Biochemist: The target is a bacterial GRAM domain-containing protein: MLLINLEKDEMIVAEAQAAHITMVLMVPKPQPGILYITNRKIAFAPTQGSMYSKFEYLLGEIEAFSVGMLNTLTLMTKAGKKHKITGMFNKKLIEGLKKVGVKEI

The starting minibinder is: PSEEELKRLLEEAAKRGDDEEFDRVLRRLAEQNPVYRYVYDKVVKDPKLYKMVLKYAKKYPDEVENLIHVMAYLLRAAQ

Predicted starting complex, target first:
């Protein structure tokens, strides 16, 4: 089931179940959902609960990504925000980020 | 010590590479916090996994709390 809206001619390049690590009352909370990488955007759609774990950025709004402990993905926006994504399938997401031209640092 | 003080002490032990102090503080956190308890119970039974936790804690001492929550998530997902 697709949890995001796609524009005409927008295609999914990669998608995987993941968790967006957010801070809830100063405690890191992995929020489950699906990370979508399309030819136009990167979006995290939560499957449980919190609207604060949701995000959507056009590819042009993304500065770079990096990979840290346990294949945790850090997505960095040009506005200076950072989003940490963990999961069992992050290799697939990393390959998708590379396919759409996001720089690895 | 409070839970927050124990979390700070855990980061300090990681920064120093003091594995024995890290284990001692982690045990104290496991007594007070269910996420730390779940992770601790898993790693004490799996020396390779515990070595991995210690390695990442030393490399990213400012992210030890994140490490615990990531580990808990991944361990539950693997069941």
């Amino acid at each position: 089931m697709l949890l995001i809206n796609l524009e005409k001619d927008e295609m999914i390049v990669a998608e995987a179940q993941a968790a967006h690590i957010t801070m809830v009352l100063m405690v890191p909370k992995p929020q489950p959902g699906i990370l979508y990488i399309t030819n136009r955007k990167i979006a995290f759609a939560p499957t449980q609960g919190s609207m604060y774990s949701k995000f959507e950025y056009l590819l042009g709004e993304i500065e770079a990504f990096s990979v840290g402990m346990l294949n945790t993905l850090t997505l960095m926006t040009k506005a200076g925000k950072k989003h940490k994504i963990t999961g069992m399938f992050n290799k697939k997401l990393i390959e998708g980020l590379k396919k759409v031209g996001v720089k690895e640092i | 010590p409070s839970e927050e003080e124990l979390k700070r002490l855990l980061e300090e032990a990681a920064k120093r590479g003091d594995d024995e102090e890290f284990d001692r503080v982690l045990r104290r956190l496991a007594e007070q916090n269910p996420v730390y308890r779940y992770v601790y119970d898993k790693v004490v039974k799996d020396p390779k996994l515990y070595k991995m936790v210690l390695k990442y804690a030393k490399k990213y001492p400012d992210e030890v709390e994140n490490l615990i929550h990531v580990m808990a998530y991944l361990l539950r997902a693997a069941q």

Structural biologist: Every structure and outcome here is computed, with nothing measured in a lab.

Biochemist: Is the first binder edit, Y73M, a gain, a loss or neutral?

Structural biologist: A predicted loss. Y73, in binder helix 5, rests against target A19, P30 and T86. Its ring probably covers that patch better than a flexible methionine, though the variant cannot be placed reliably.

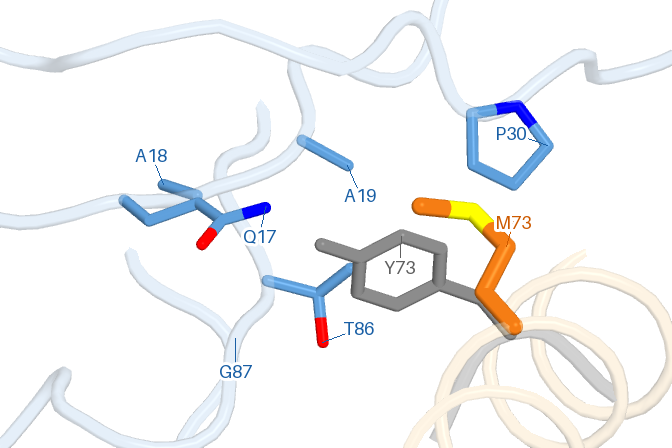
Y73M overlaid on the earlier pose near target A19, P30 and T86, with the old side chain gray, the new one orange and target residues blue. These views use one predicted model apiece and draw its polar contacts as dashes; some don't hold up in repeat predictions, and the text doesn't count them.

Biochemist: Would binding suffer with H69S?

Structural biologist: Yes, it is expected to. H69, also in helix 5, hydrogen-bonds to the backbone of target P28 and lies against P28 and P30. Serine may be too short to do either, but its pose is uncertain.

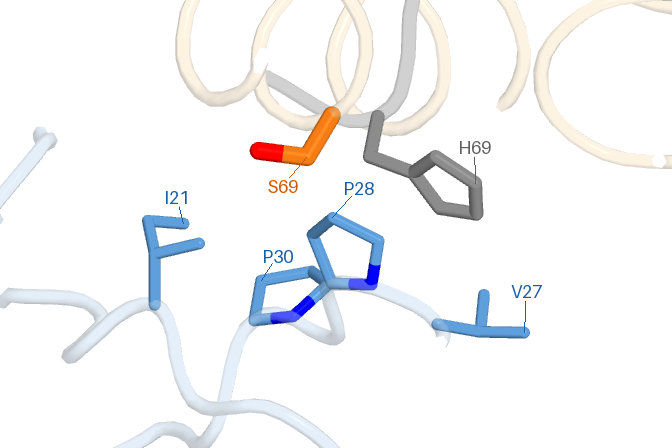
H69S beside target P28 and P30.

Biochemist: Does Y56Q make a better binder than the start?

Structural biologist: Yes, a far better one by prediction. In helix 4, Y56 touches target M69 and L70. Glutamine keeps the L70 contact and hydrogen-bonds to its backbone, while binder Y60, L67 and V70 gain contacts with target G68, L70 and M69, respectively. Removing the bulky ring may let the surfaces settle together. This becomes the current lead.

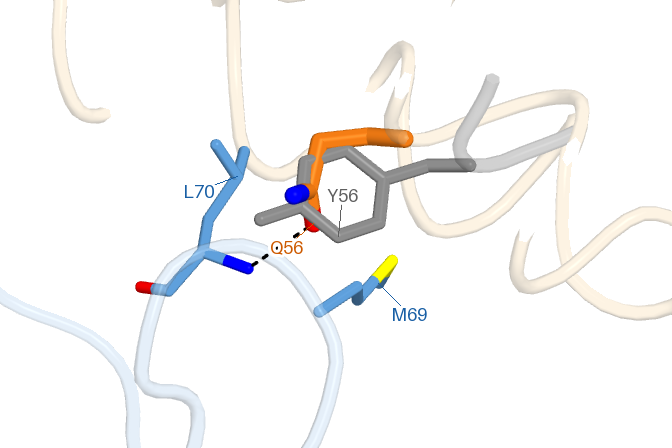
Y56Q beside target M69 and L70.

Biochemist: If we add E63I, do we lose affinity?

Structural biologist: Yes, predicted affinity falls sharply. E63, in a binder loop, forms a salt bridge with target K84, which isoleucine cannot make. A branched, greasy residue might also suit the loop poorly; without a dependable pose, the cause stays open.

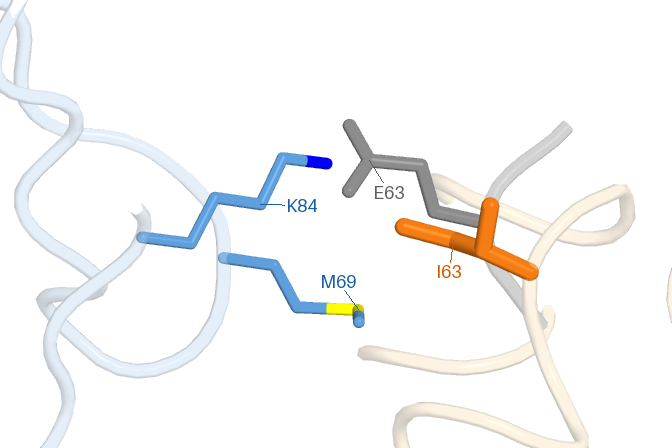
E63I near target M69 and K84.

Biochemist: Is N66M better, worse or the same as the current lead?

Structural biologist: Better, as modelled, and it is carried forward. In helix 5, N66 meets only target P28. Methionine also reaches target I21, M69 and K84, suggesting that a longer, nonpolar chain fills this largely hydrophobic patch. Target M69 gains contact with binder E63 and loses it with binder V70.

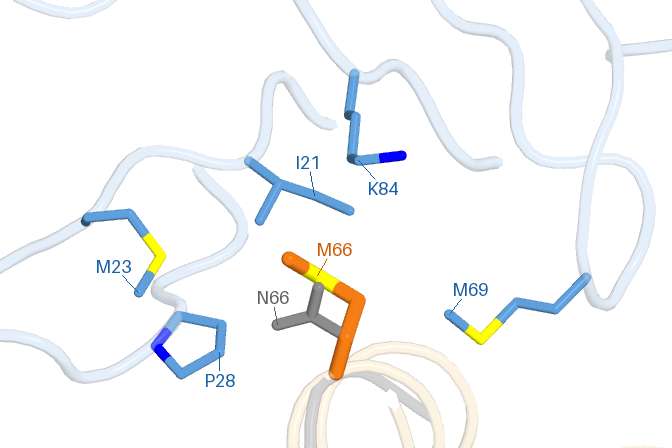
N66M among target I21, P28, M69 and K84.

Biochemist: And how does M71A compare?

Structural biologist: About the same in predicted binding, so methionine stays. M71, in helix 5, leans on target L70, which alanine only grazes. That contact seems to contribute little.

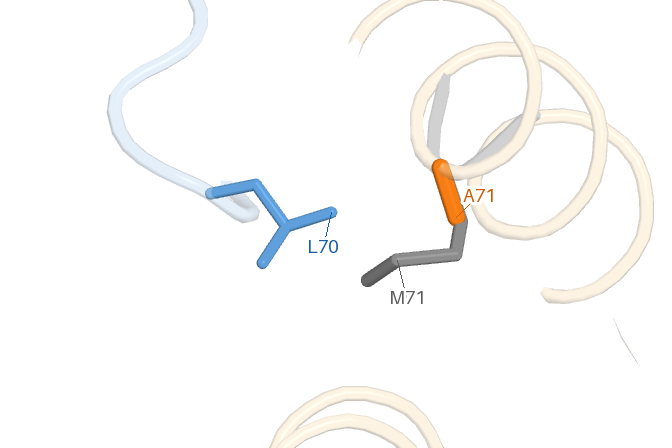
M71A beside target L70.

Biochemist: How would you label M71R: gain, loss or neutral?

Structural biologist: A large predicted loss. Arginine hardly reaches target L70. Binder M52 also loses contact with that leucine, binder Q56 loses its hydrogen bond, and binder Y60 leaves target G68. Since alanine is tolerated, the likely trouble is added charge or bulk beside a hydrophobic residue.

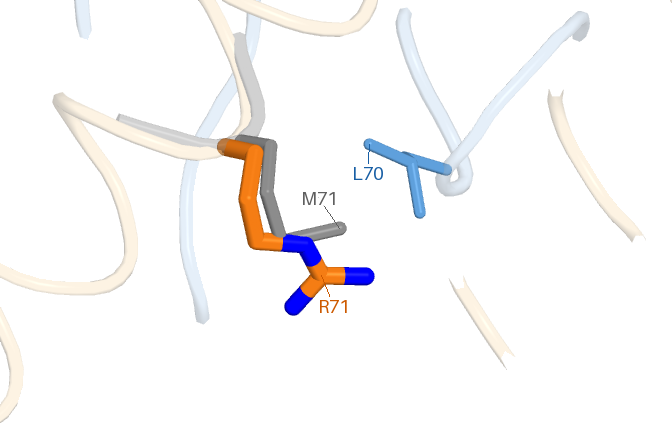
M71R beside target L70.

Biochemist: Would M52F hurt binding?

Structural biologist: Yes, computed binding weakens. Either residue in helix 4 touches target L70, but with phenylalanine the binder loses the Q56 hydrogen bond, the E63 salt bridge and Y60's contact with target G68. The rigid ring may nudge its neighbours out of place.

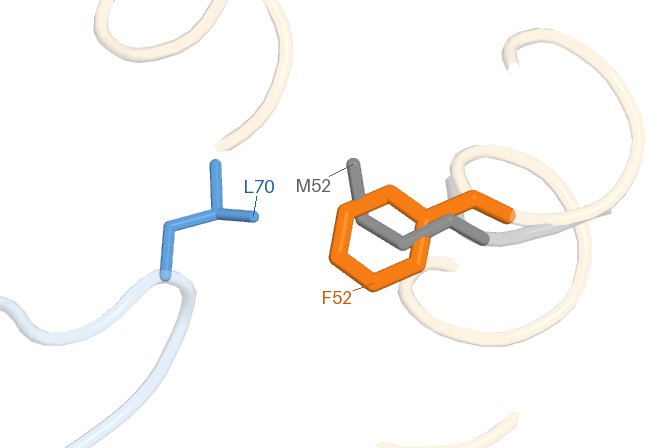
M52F beside target L70.

Biochemist: Is the L67E version a better binder than the current lead?

Structural biologist: No, it is predicted to be far poorer. L67, in helix 5, sits against target M69 and L70. The variant has no trustworthy pose, but burying a negative charge against those nonpolar side chains would probably be costly.

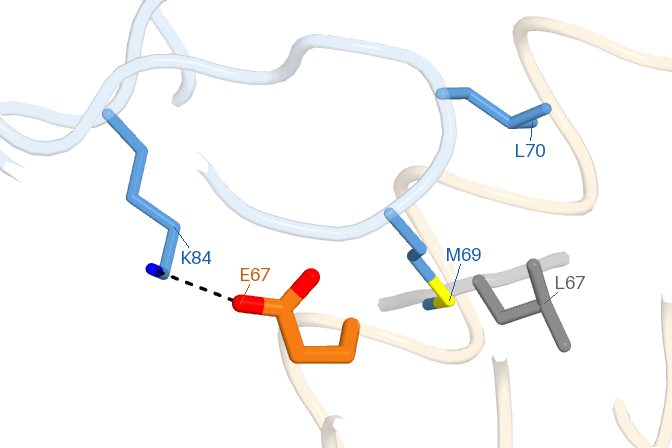
L67E near target M69, L70 and K84.

Biochemist: Would Q56T, Y60W and V70I together leave binding unaffected?

Structural biologist: No, predicted binding rises, and all three enter the current lead. Binder T56 still touches target M69 and L70, without glutamine's hydrogen bond. In the binder loop, W60 covers target G68 and M69 as tyrosine does. In helix 5, I70 keeps valine's contacts with target L70 and T86 and adds I21 and T72. The binder's E63 salt bridge disappears, so fuller packing may outweigh the lost polar bonds, though no single edit can take the credit.

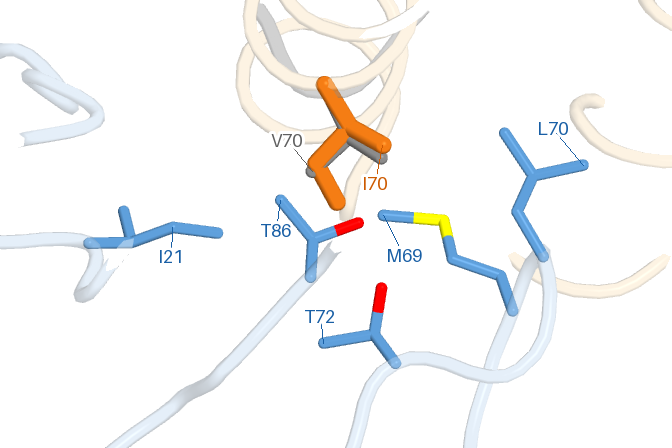
V70I among target I21, L70, T72 and T86.

Biochemist: Do we lose affinity with L67I, Y73F and L74Q?

Structural biologist: Yes, modelled affinity drops steeply. All are in helix 5. I67 keeps target M69 but loses L70. Binder F73, lacking the hydroxyl, gives up the hydrogen bond that tyrosine now makes to the target's A18 backbone, along with the T86 contact. Binder Q74 stays on target M88 and trades contact with G87 for a hydrogen bond to T86. The round cannot separate their effects.

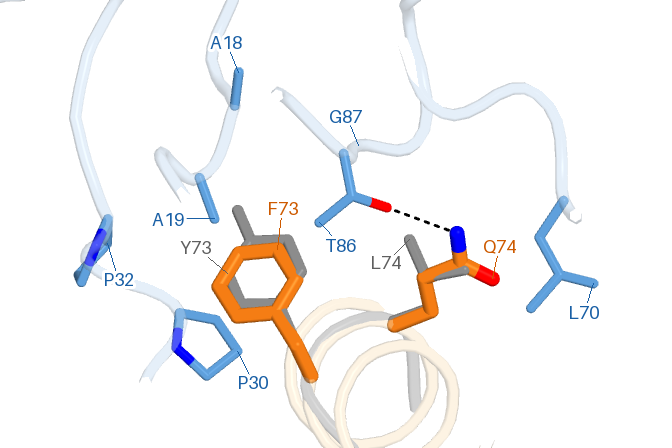
Y73F and L74Q near target A18, A19, P30, T86 and G87.

Biochemist: Is the combination of M71E, Y73H and A78L better, worse or the same?

Structural biologist: Far worse, by prediction. Along helix 5, E71 scarcely meets target L70, and binder H73 keeps target A19 and P30 but loses T86 and the A18 hydrogen bond. Binder L78 reaches target M88 more fully than alanine. The new charge or the smaller ring could be responsible, but neither is isolated.

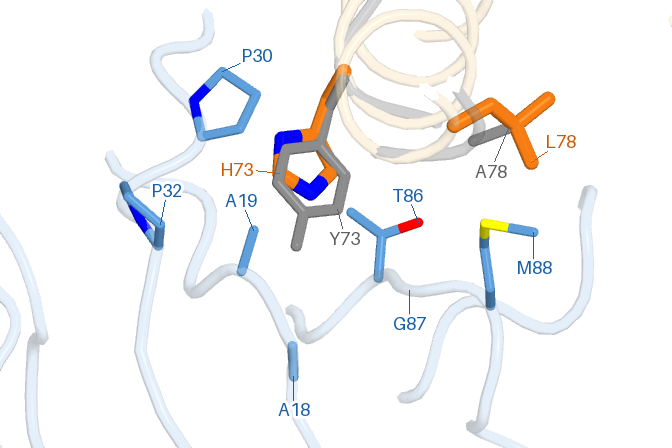
Y73H and A78L near target A18, A19, P30, T86 and M88.

Biochemist: Gain, loss or neutral for W60Y, H69Y and I70V?

Structural biologist: A computed loss. Binder Y60 holds target M69 but not G68. Binder Y69 touches target V27 and P28 without histidine's backbone hydrogen bond, and binder V70 no longer reaches target I21 or T72. Any of these could contribute.

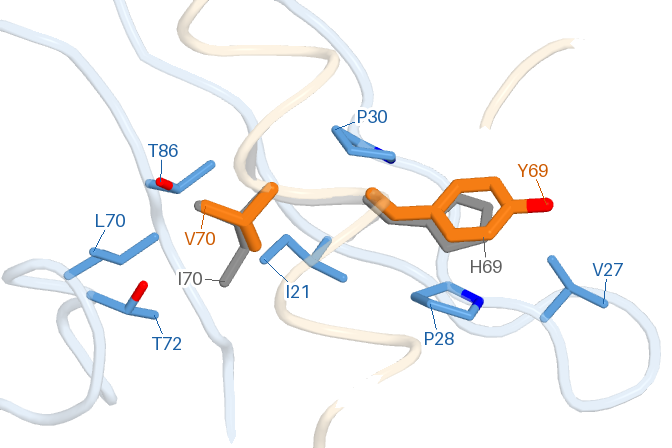
I70V and H69Y near target I21, V27, P28, T72 and T86.

Biochemist: Would binding suffer with T56V?

Structural biologist: No, it is expected to hold about steady, and the current lead keeps threonine. The similarly shaped valine retains target M69 while losing L70. This suggests that compact size matters more here than a hydroxyl.

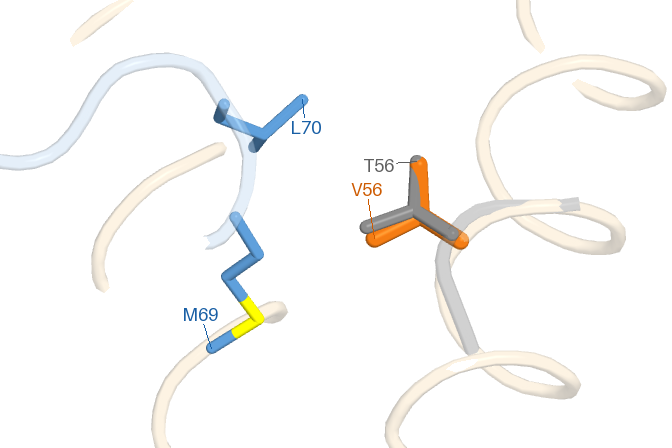
T56V beside target M69 and L70.

Biochemist: Does M71W give a better binder?

Structural biologist: No, a much poorer one as modelled. Tryptophan still touches target L70, but binder T56 loses target M69 and L70, and binder I70 loses target T72. The large ring may prop the interface open, so bulk seems harmful here even without charge.

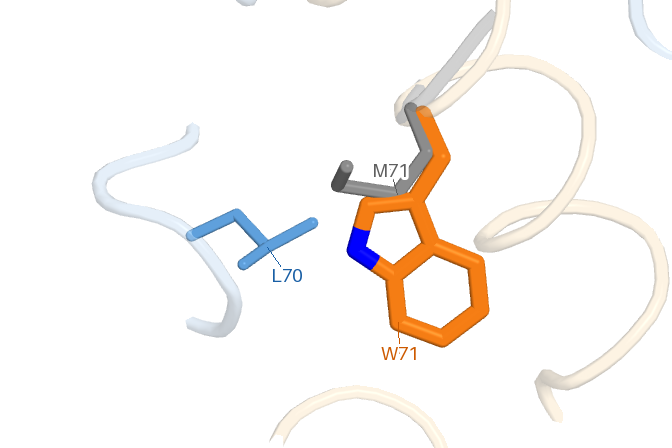
M71W beside target L70.

Biochemist: Is binding unaffected by T56L, W60K and M66L?

Structural biologist: No, predicted binding drops. Binder L56 keeps only target L70, and binder K60 finds no lasting partner in place of target G68 and M69. Binder L66 retains methionine's contacts and adds target K84. Binder E63, L67 and I70 also lose contacts. Removing the loop's aromatic ring is a plausible cause, though the edits come together.

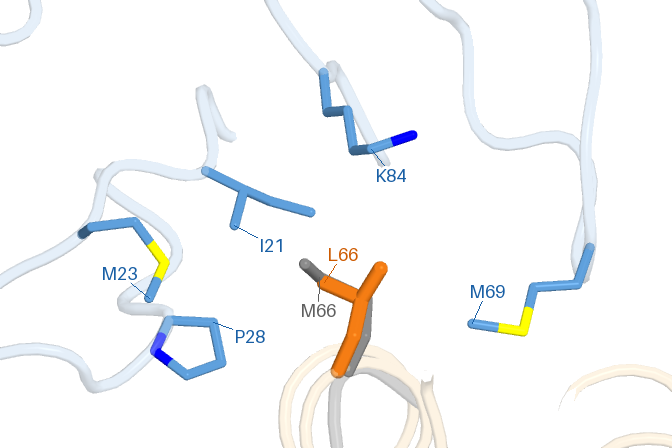
M66L among target I21, P28, M69 and K84.

Biochemist: Which design ranks best overall?

Structural biologist: The lead from round ten, predicted to bind far better than the start. It carries Y56T, Y60W, N66M and V70I: PSEEELKRLLEEAAKRGDDEEFDRVLRRLAEQNPVYRYVYDKVVKDPKLYKMVLKTAKKWPDEVEMLIHIMAYLLRAAQ

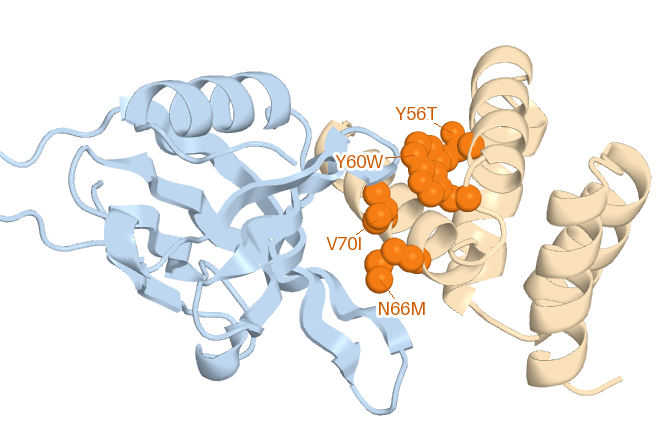
The final complex, with the target pale blue, the binder pale orange and side chains that differ from the start as orange spheres.

Biochemist: What does this target want from a binder?

Structural biologist: The predictions favor close, mostly nonpolar packing around target M69 and L70, extending to I21 and P28. On the binder, that means methionine at 52 and 66, leucine at 67 and a compact residue at 56. Tryptophan at 60 and isoleucine at 70 also suit the site, though their support comes from combined edits.

They also favor rings that both pack and hydrogen-bond to the target backbone: binder H69 at target P28, and binder Y73 at target A18. Glutamate is preferred to isoleucine at binder 63, even though the best design lacks its salt bridge.

The binder changes to avoid are a negative charge at 67, large rings at 52 or 56, removal of the rings at 69 or 73, and bulky or charged residues at 71, where methionine or alanine serves.